The target is a SPOR domain-containing protein from Cyanophyceae.

Target sequence: MTYSERLYPWAIIRLLPRMQRVVVGRYRNRSDAEGHLKALKRLMPDGKFVIIFDLPEPMNQEAEGSEE

Starting antibody Fv, numbered sequentially along each chain: VH: QVQLVQSGAEVKKPGASVKVSCKASGYTFTSYHIHWVRQAPGQGLEWMGYIDPRSGDTKYAQNFQDRVTMTRDTSISTAYMELSRLRSDDTAVYYCARPLLPPTPDGLLEYWGQGTTVTVSS VL: DIVMSQSPSSLSASVGDRVTITCKSSQSLLLSAFGVNALAWYQQKPGKSPKLLIYWADNRASGVPDRFSGSGSGTDFTLTISSLQPEDFATYYCQQGAKGTTFGQGTKLEIK

Predicted complex (target, then binder):
């Protein structure tokens, strides 16, 4: 995780076949991640995406809320 | 129902400036960049730059860097492009456009304004 | 900068023909983090603004007829119209979005 990634703890992860995962974007707050996810689902309706809170700190319940 | 509505046609003399407006509706204005693209008569599409309406930050194509200014007014969901020191070869249709995705530095354009014809003649 | 080259510059075809237009980029347009190619195709009719046909090389935009399809990856891309209709008379542009924004020079399609 780079220094700039620590400033953007909300990540959208794309789930690919054979257990592959790709970071699609990182955001300062959950609402930005959710806005981007909405656009991604419209443009790639068959894509599988999750929002996570991804920092070297204890897991945040808001990261689980990103599935909202 | 995303819509970009541009200001009307302009006729200018060489040396003048023109400011074209682009009013956005149907989405959160500050969530997406606004790009500007022009097309001279009978010619292809030429990218001019973009503005991030949240921050006001801009990026300009190199050949417009010294003459173009892009601004916005978030209270009325409107972006502006001003081109100064006009020449006859600036005669073109000027488009605003919104990309597919919320702000990334680069991207593909999805929604286009109707275009604003700017004619520069002596 | 990424240079975009379209071929042909113009062509004439009959209603019902299969038409292909190619676009080649000077660098790969693959966004490996997203798994997509940053390539779009636009249709522009005289006096109108461009209309998005295809995004990410092979995704049809909403409302675009099934006869339009995109293919290719990396540096070589193709727009195909499987059965040309009279309303398909237009100029077609490709656009890259991998590094900045660059358009191909356009392909004028005339229908006879």
């Amino acid at each position: 995780m780079t220094y700039s990634e620590r400033l953007y703890p909300w990540a959208i992860i794309r789930l690919l076949p054979r257990m592959q995962r790709v970071v699609v974007g990182r955001y300062r707050n959950r609402s930005d991640a959710e806005g981007h996810l909405k656009a991604l689902k419209r443009l790639m309706p068959d894509g599988k995406f999750v929002i996570i809170f991804d920092l070297p700190e204890p897991m945040n319940q808001e990261a689980e809320g990103s599935e909202e | 129902q995303v819509q970009l509505v541009q200001s009307g046609a302009e006729v200018k003399k060489p040396g003048a400036s023109v400011k074209v407006s682009c009013k956005a509706s149907g989405y959160t204005f500050t969530s997406y960049h606004i790009h500007w693209v022009r097309q001279a008569p009978g010619q292809g599409l030429e990218w001019m730059g973009y503005i991030d309406p949240r921050s006001g930050d801009t990026k300009y194509a190199q050949n417009f860097q010294d003459r173009v200014t892009m601004t916005r007014d978030t209270s009325i969901s409107t972006a502006y492009m001003e081109l100064s020191r006009l020449r006859s070869d600036d005669t073109a249709v000027y488009y605003c456009a919104r990309p597919l995705l919320p702000p990334t530095p680069d991207g593909l354009l999805e929604y286009w304004g109707q275009g604003t014809t700017v004619t520069v003649s002596s | 900068d990424i240079v975009m080259s379209q071929s042909p510059s113009s062509l004439s075809a009959s209603v019902g023909d299969r038409v292909t237009i190619t676009c080649k980029s000077s660098q790969s347009l693959l966004l490996s983090a997203f798994g997509v190619n940053a390539l779009a195709w636009y249709q522009q009719k005289p006096g109108k603004s461009p209309k998005l046909l295809i995004y990410w090389a092979d995704n049809r935009a909403s409302g675009v007829p099934d006869r339009f399809s995109g293919s290719g990856s990396g540096t070589d891309f193709t727009l195909t119209i499987s059965s040309l209709q009279p309303e398909d008379f237009a100029t077609y542009y490709c656009q890259q979005g991998a590094k900045g924004t660059t358009f191909g020079q356009g392909t004028k399609l005339e229908i006879k």

All structures and outcomes here are computed predictions, not measurements.

Does mutating heavy proline 103 to histidine reduce the binder's predicted affinity for the target?

Result: No, predicted affinity increases, and this design becomes the current lead. Heavy Pro103, in CDR-H3, has no consistent contact, whereas histidine rests against target Tyr27 and Asp32. The backbone of neighbouring heavy Pro102 also gains a hydrogen bond to target His36. The benefit could come from the added packing or from freeing the loop of one proline's constraint.

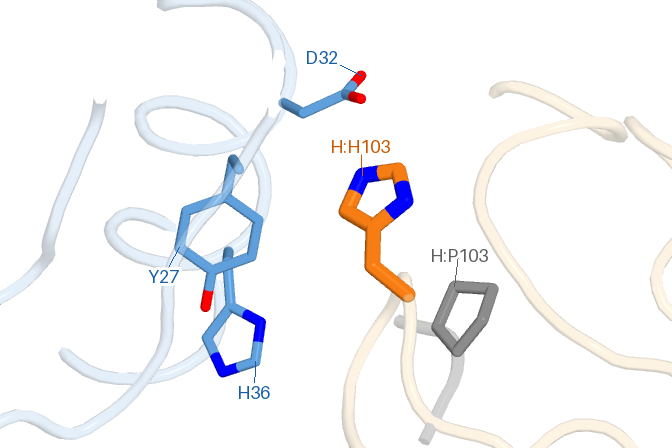
Heavy proline 103 to histidine, with the old side chain in gray, the new one in orange, and target Tyr27, Asp32 and His36 in blue. In every panel, a dashed line is a polar contact in that particular model; a bond that most other predictions lack is treated as absent in the text.

Where does heavy proline 102 to tyrosine stand relative to the current lead in predicted binding?

Result: Far behind. In CDR-H3, heavy Pro102 sits against His36 and Ala39 of the target's helix and supplies the backbone hydrogen bond. With tyrosine, the binder cannot be placed reliably. A large aromatic ring probably fits poorly where compact proline lies so close to the helix.

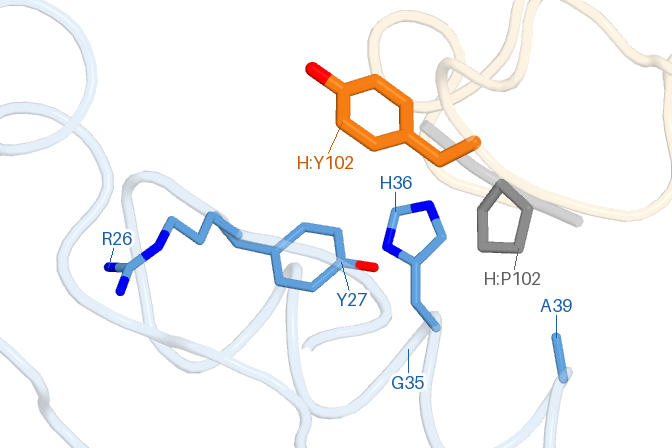
Heavy proline 102 to tyrosine, with target Arg26, Tyr27, Gly35, His36 and Ala39.

Is the design with heavy proline 102 to glutamate expected to gain or lose affinity?

Result: It is expected to lose a great deal, and its position on the target is uncertain. Flexible, charged glutamate seems a poor substitute for the ring that meets target His36 and Ala39. Since two very different replacements fare alike, proline's shape and rigidity may be what matters.

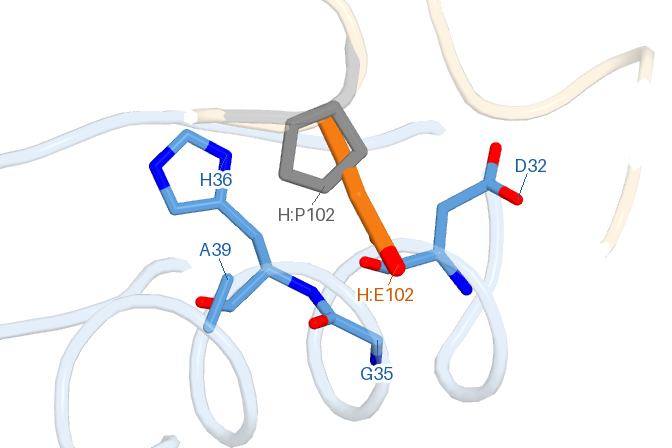
Heavy proline 102 to glutamate, overlaid on the earlier design's pose, with target Asp32, Gly35, His36 and Ala39.

Does light asparagine 59 to leucine weaken modelled binding?

Result: Yes, modelled binding weakens sharply, and no dependable complex emerges. Light Asn59, in CDR-L2, only grazes target Leu43, so its contacts do not explain so large a drop. The position may prefer a polar side chain.

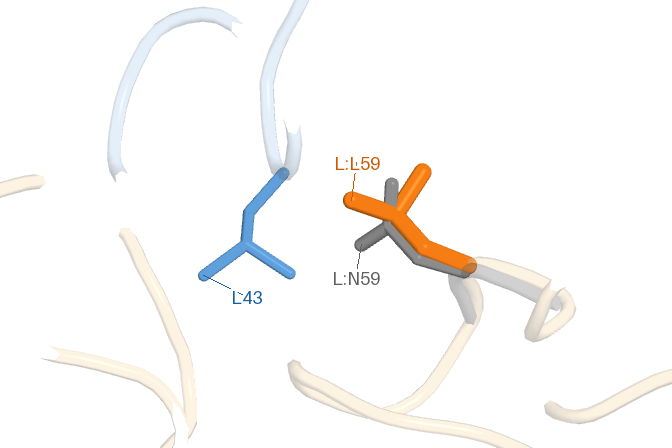
Light asparagine 59 to leucine, overlaid on the earlier design's pose, with target Leu43.

How does heavy glutamate 110 to leucine compare with the current lead in predicted binding?

Result: It falls far behind. Heavy Glu110, in CDR-H3, forms a salt bridge with target Arg42, which also lies near the positive charge of heavy Arg98. The leucine design has no trustworthy pose, but removing the acid presumably costs the bridge and leaves that repulsion unbalanced.

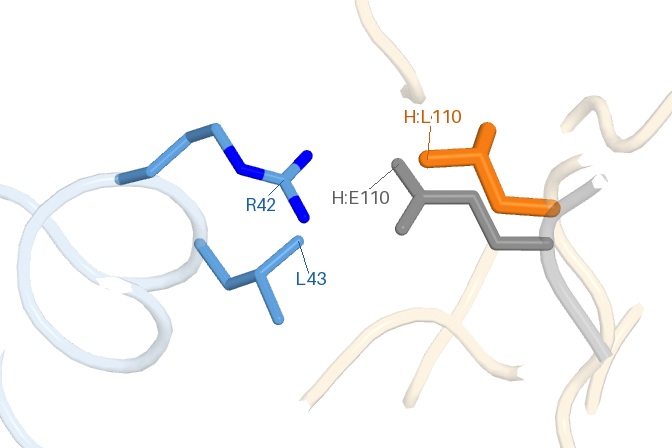
Heavy glutamate 110 to leucine, overlaid on the earlier design's pose, with target Arg42 and Leu43.

Does the binder gain or lose computed affinity with light tyrosine 55 to proline?

Result: It loses heavily, and the prediction settles on no clear arrangement. Light Tyr55, a framework residue, lies against target Leu43 and hydrogen bonds to its backbone. Proline lacks both the aromatic ring and the hydroxyl, and may also distort the approach to CDR-L2.

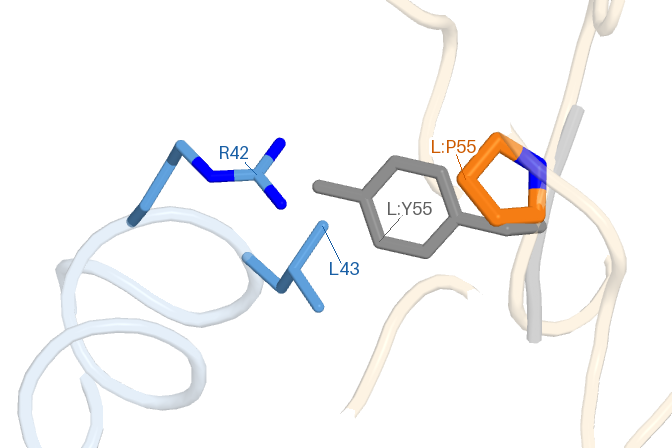
Light tyrosine 55 to proline, overlaid on the earlier design's pose, with target Arg42 and Leu43.

Does light asparagine 59 to arginine reduce predicted affinity?

Result: No, predicted affinity rises, and the mutation joins heavy His103 in the current lead. Where asparagine merely brushes target Leu43, arginine lies along target Met44 and forms a salt bridge with target Asp46. Its long stem and positive tip appear well matched to a loop that offers both a nonpolar side chain and an acid.

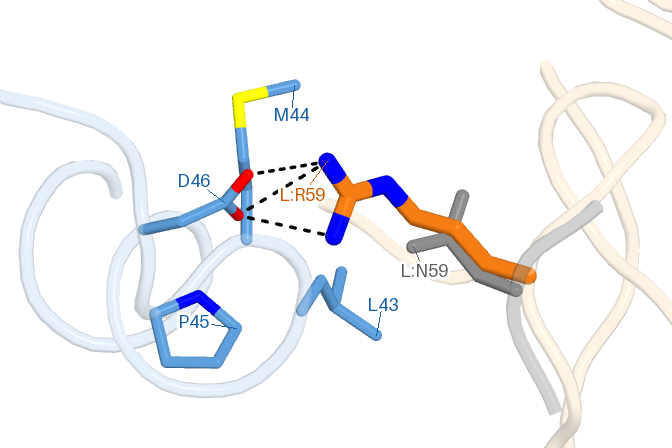
Light asparagine 59 to arginine, with target Leu43, Met44, Pro45 and Asp46.

Where does light tryptophan 56 to lysine rank against the current lead in modelled binding?

Result: Far below it. The broad ring of light Trp56, in CDR-L2, covers target Leu43 and Met44. With lysine, no reliable binding mode is found. A slender, charged side chain is unlikely to cover this hydrophobic patch as well.

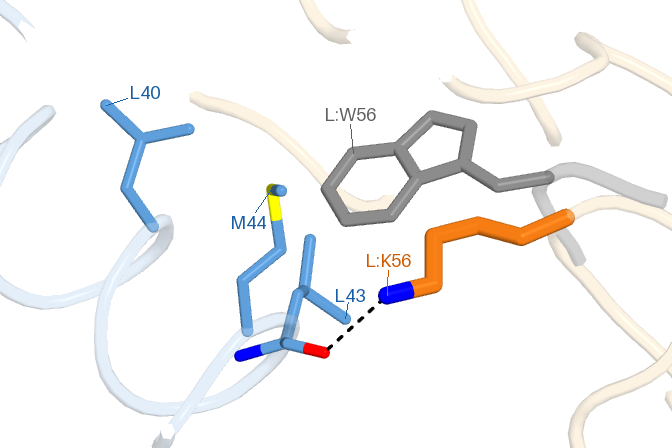
Light tryptophan 56 to lysine, with target Leu40, Leu43 and Met44.

Is affinity predicted to rise or fall with light valine 36 to isoleucine?

Result: Neither; predicted affinity is about the same, and the current lead keeps valine. Both side chains at this CDR-L1 position only skim target Met44, so the extra carbon seems to add nothing useful.

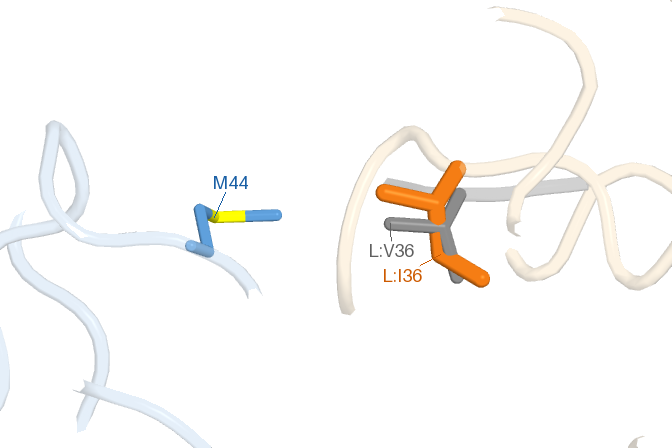
Light valine 36 to isoleucine, with target Met44.

Does light arginine 59 to glutamate lower computed affinity?

Result: Yes, computed affinity drops steeply, and the binder's placement becomes uncertain. Light Arg59 touches target Met44 and pairs with target Asp46, so reversing the charge probably turns attraction into repulsion. Of the residues tried here, positive arginine does best, neutral asparagine comes next, and leucine and glutamate both do poorly.

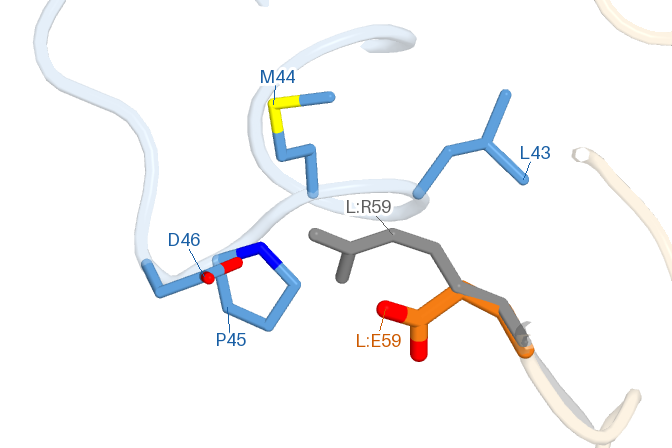
Light arginine 59 to glutamate, overlaid on the earlier design's pose, with target Leu43, Met44, Pro45 and Asp46.

Where does light phenylalanine 34 to leucine stand relative to the current lead in predicted binding?

Result: Ahead, so it is carried forward with heavy His103 and light Arg59. In the preceding lead, this CDR-L1 phenylalanine contacts target Val24, Leu40 and Met44. Leucine keeps the first two and reaches target Phe49 in place of Met44. It also makes a backbone hydrogen bond to target Arg14, present in the starting design but absent just before this mutation. The smaller, branched side chain may settle more easily between the target's strands and helix.

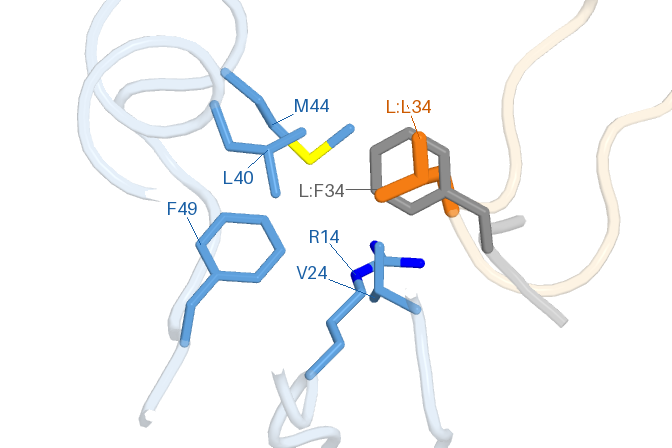
Light phenylalanine 34 to leucine, with target Arg14, Val24, Leu40, Met44 and Phe49.

Does the design with light tyrosine 55 to leucine gain or lose modelled affinity?

Result: It loses modelled affinity. Leucine still touches target Leu43 but cannot hydrogen bond to its backbone. Light Arg59 also loses its packing against target Met44, while light Val36 gains some there. Nonpolar contact alone does not seem to replace what tyrosine offers.

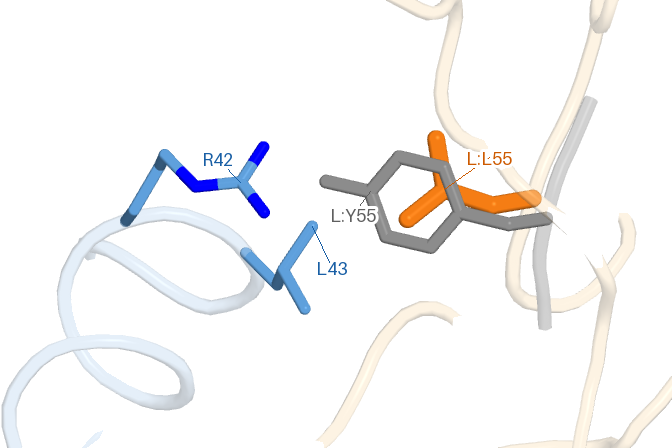
Light tyrosine 55 to leucine, with target Arg42 and Leu43.

Does heavy histidine 103 to glycine reduce predicted affinity?

Result: No, predicted affinity seems steady, and histidine stays in the current lead. Glycine gives up the contacts with target Tyr27 and Asp32 at no evident cost. This suggests that the earlier gain here owes more to removing proline, perhaps by permitting the neighbouring backbone hydrogen bond, than to histidine's own packing.

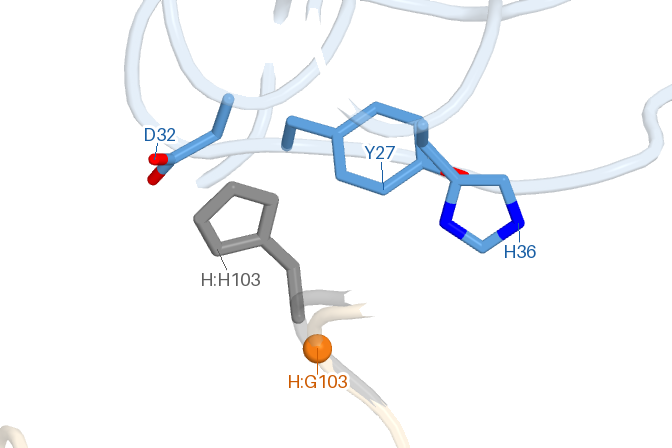
Heavy histidine 103 to glycine, with target Tyr27, Asp32 and His36.

How does light tyrosine 55 to tryptophan compare with the current lead in computed binding?

Result: It comes out behind. Tryptophan keeps contact with target Leu43 but, like leucine, lacks the hydrogen bond. The wider interface shifts too: heavy His103 now meets target Gly35, and light Ala33 meets target Val22 and Val24. Meanwhile heavy Leu100 leaves target Leu43, light Arg59 leaves target Met44, and the salt bridge from heavy Glu110 to target Arg42 breaks. The bulkier ring may nudge the binder into a less favorable position.

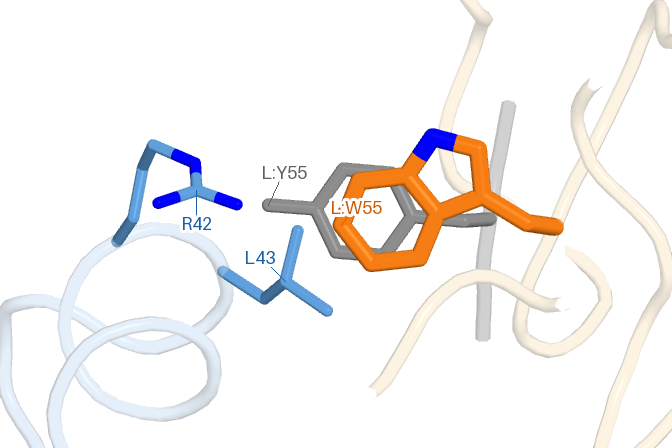
Light tyrosine 55 to tryptophan, with target Arg42 and Leu43.

Is the binder expected to gain or lose affinity with heavy leucine 101 to threonine?

Result: Neither; expected affinity is roughly unchanged, and leucine is kept. Heavy Leu101, in CDR-H3, spans target His36, Ala39, Leu40 and Leu43, while threonine reaches only His36. The contacts do not explain why losing so much packing matters so little.

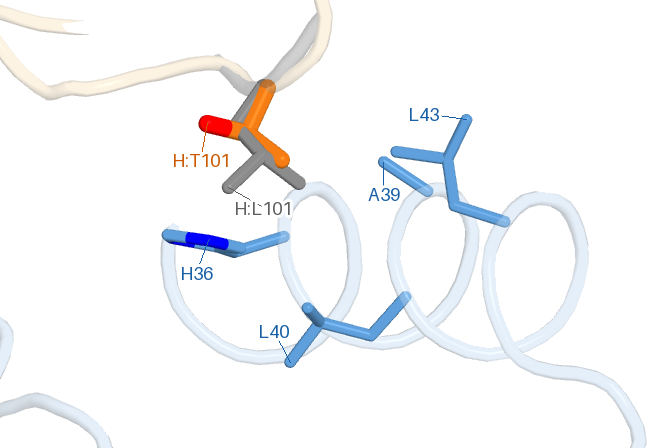
Heavy leucine 101 to threonine, with target His36, Ala39, Leu40 and Leu43.

The best design overall combines heavy proline 103 to histidine, light asparagine 59 to arginine and light phenylalanine 34 to leucine. It is predicted to bind far better than the starting design, with moderate confidence in the modelled interface.

Final sequence: VH: QVQLVQSGAEVKKPGASVKVSCKASGYTFTSYHIHWVRQAPGQGLEWMGYIDPRSGDTKYAQNFQDRVTMTRDTSISTAYMELSRLRSDDTAVYYCARPLLPHTPDGLLEYWGQGTTVTVSS VL: DIVMSQSPSSLSASVGDRVTITCKSSQSLLLSALGVNALAWYQQKPGKSPKLLIYWADRRASGVPDRFSGSGSGTDFTLTISSLQPEDFATYYCQQGAKGTTFGQGTKLEIK

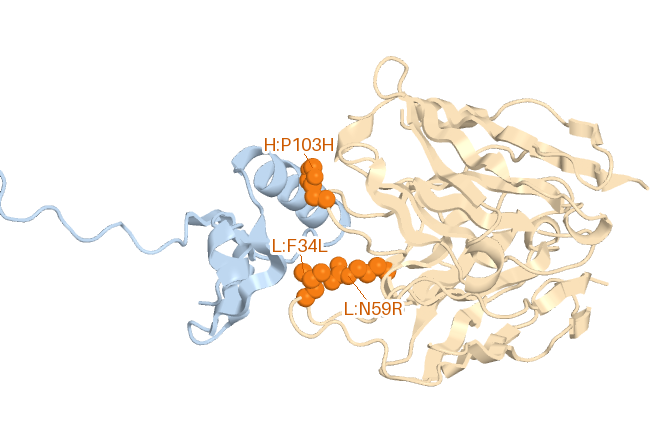
The whole final complex, with the target in pale blue, the binder in pale orange and the side chains that differ from the start as orange spheres.

What does this target want from a binder?

The predictions favor close packing along its helix, flanked by complementary charges. On the heavy chain, they favor compact proline at 102 against target His36 and Ala39, and an acid at 110 opposite target Arg42. Heavy Arg54 pairs with target Asp32 and heavy Leu100 touches target Leu43, though neither is tested by mutation. On the light chain, they favor tyrosine at 55 for its hydrogen bond to target Leu43, tryptophan at 56 over target Leu43 and Met44, arginine at 59 facing target Asp46, and leucine at 34 among target Val24, Leu40 and Phe49.

There is latitude for histidine or glycine at heavy 103, leucine or threonine at heavy 101, and valine or isoleucine at light 36. The predictions argue against proline at heavy 103, bulk or negative charge at heavy 102, removing the acid at heavy 110, giving up the tyrosine at light 55, lysine at light 56, and leucine or an acid at light 59.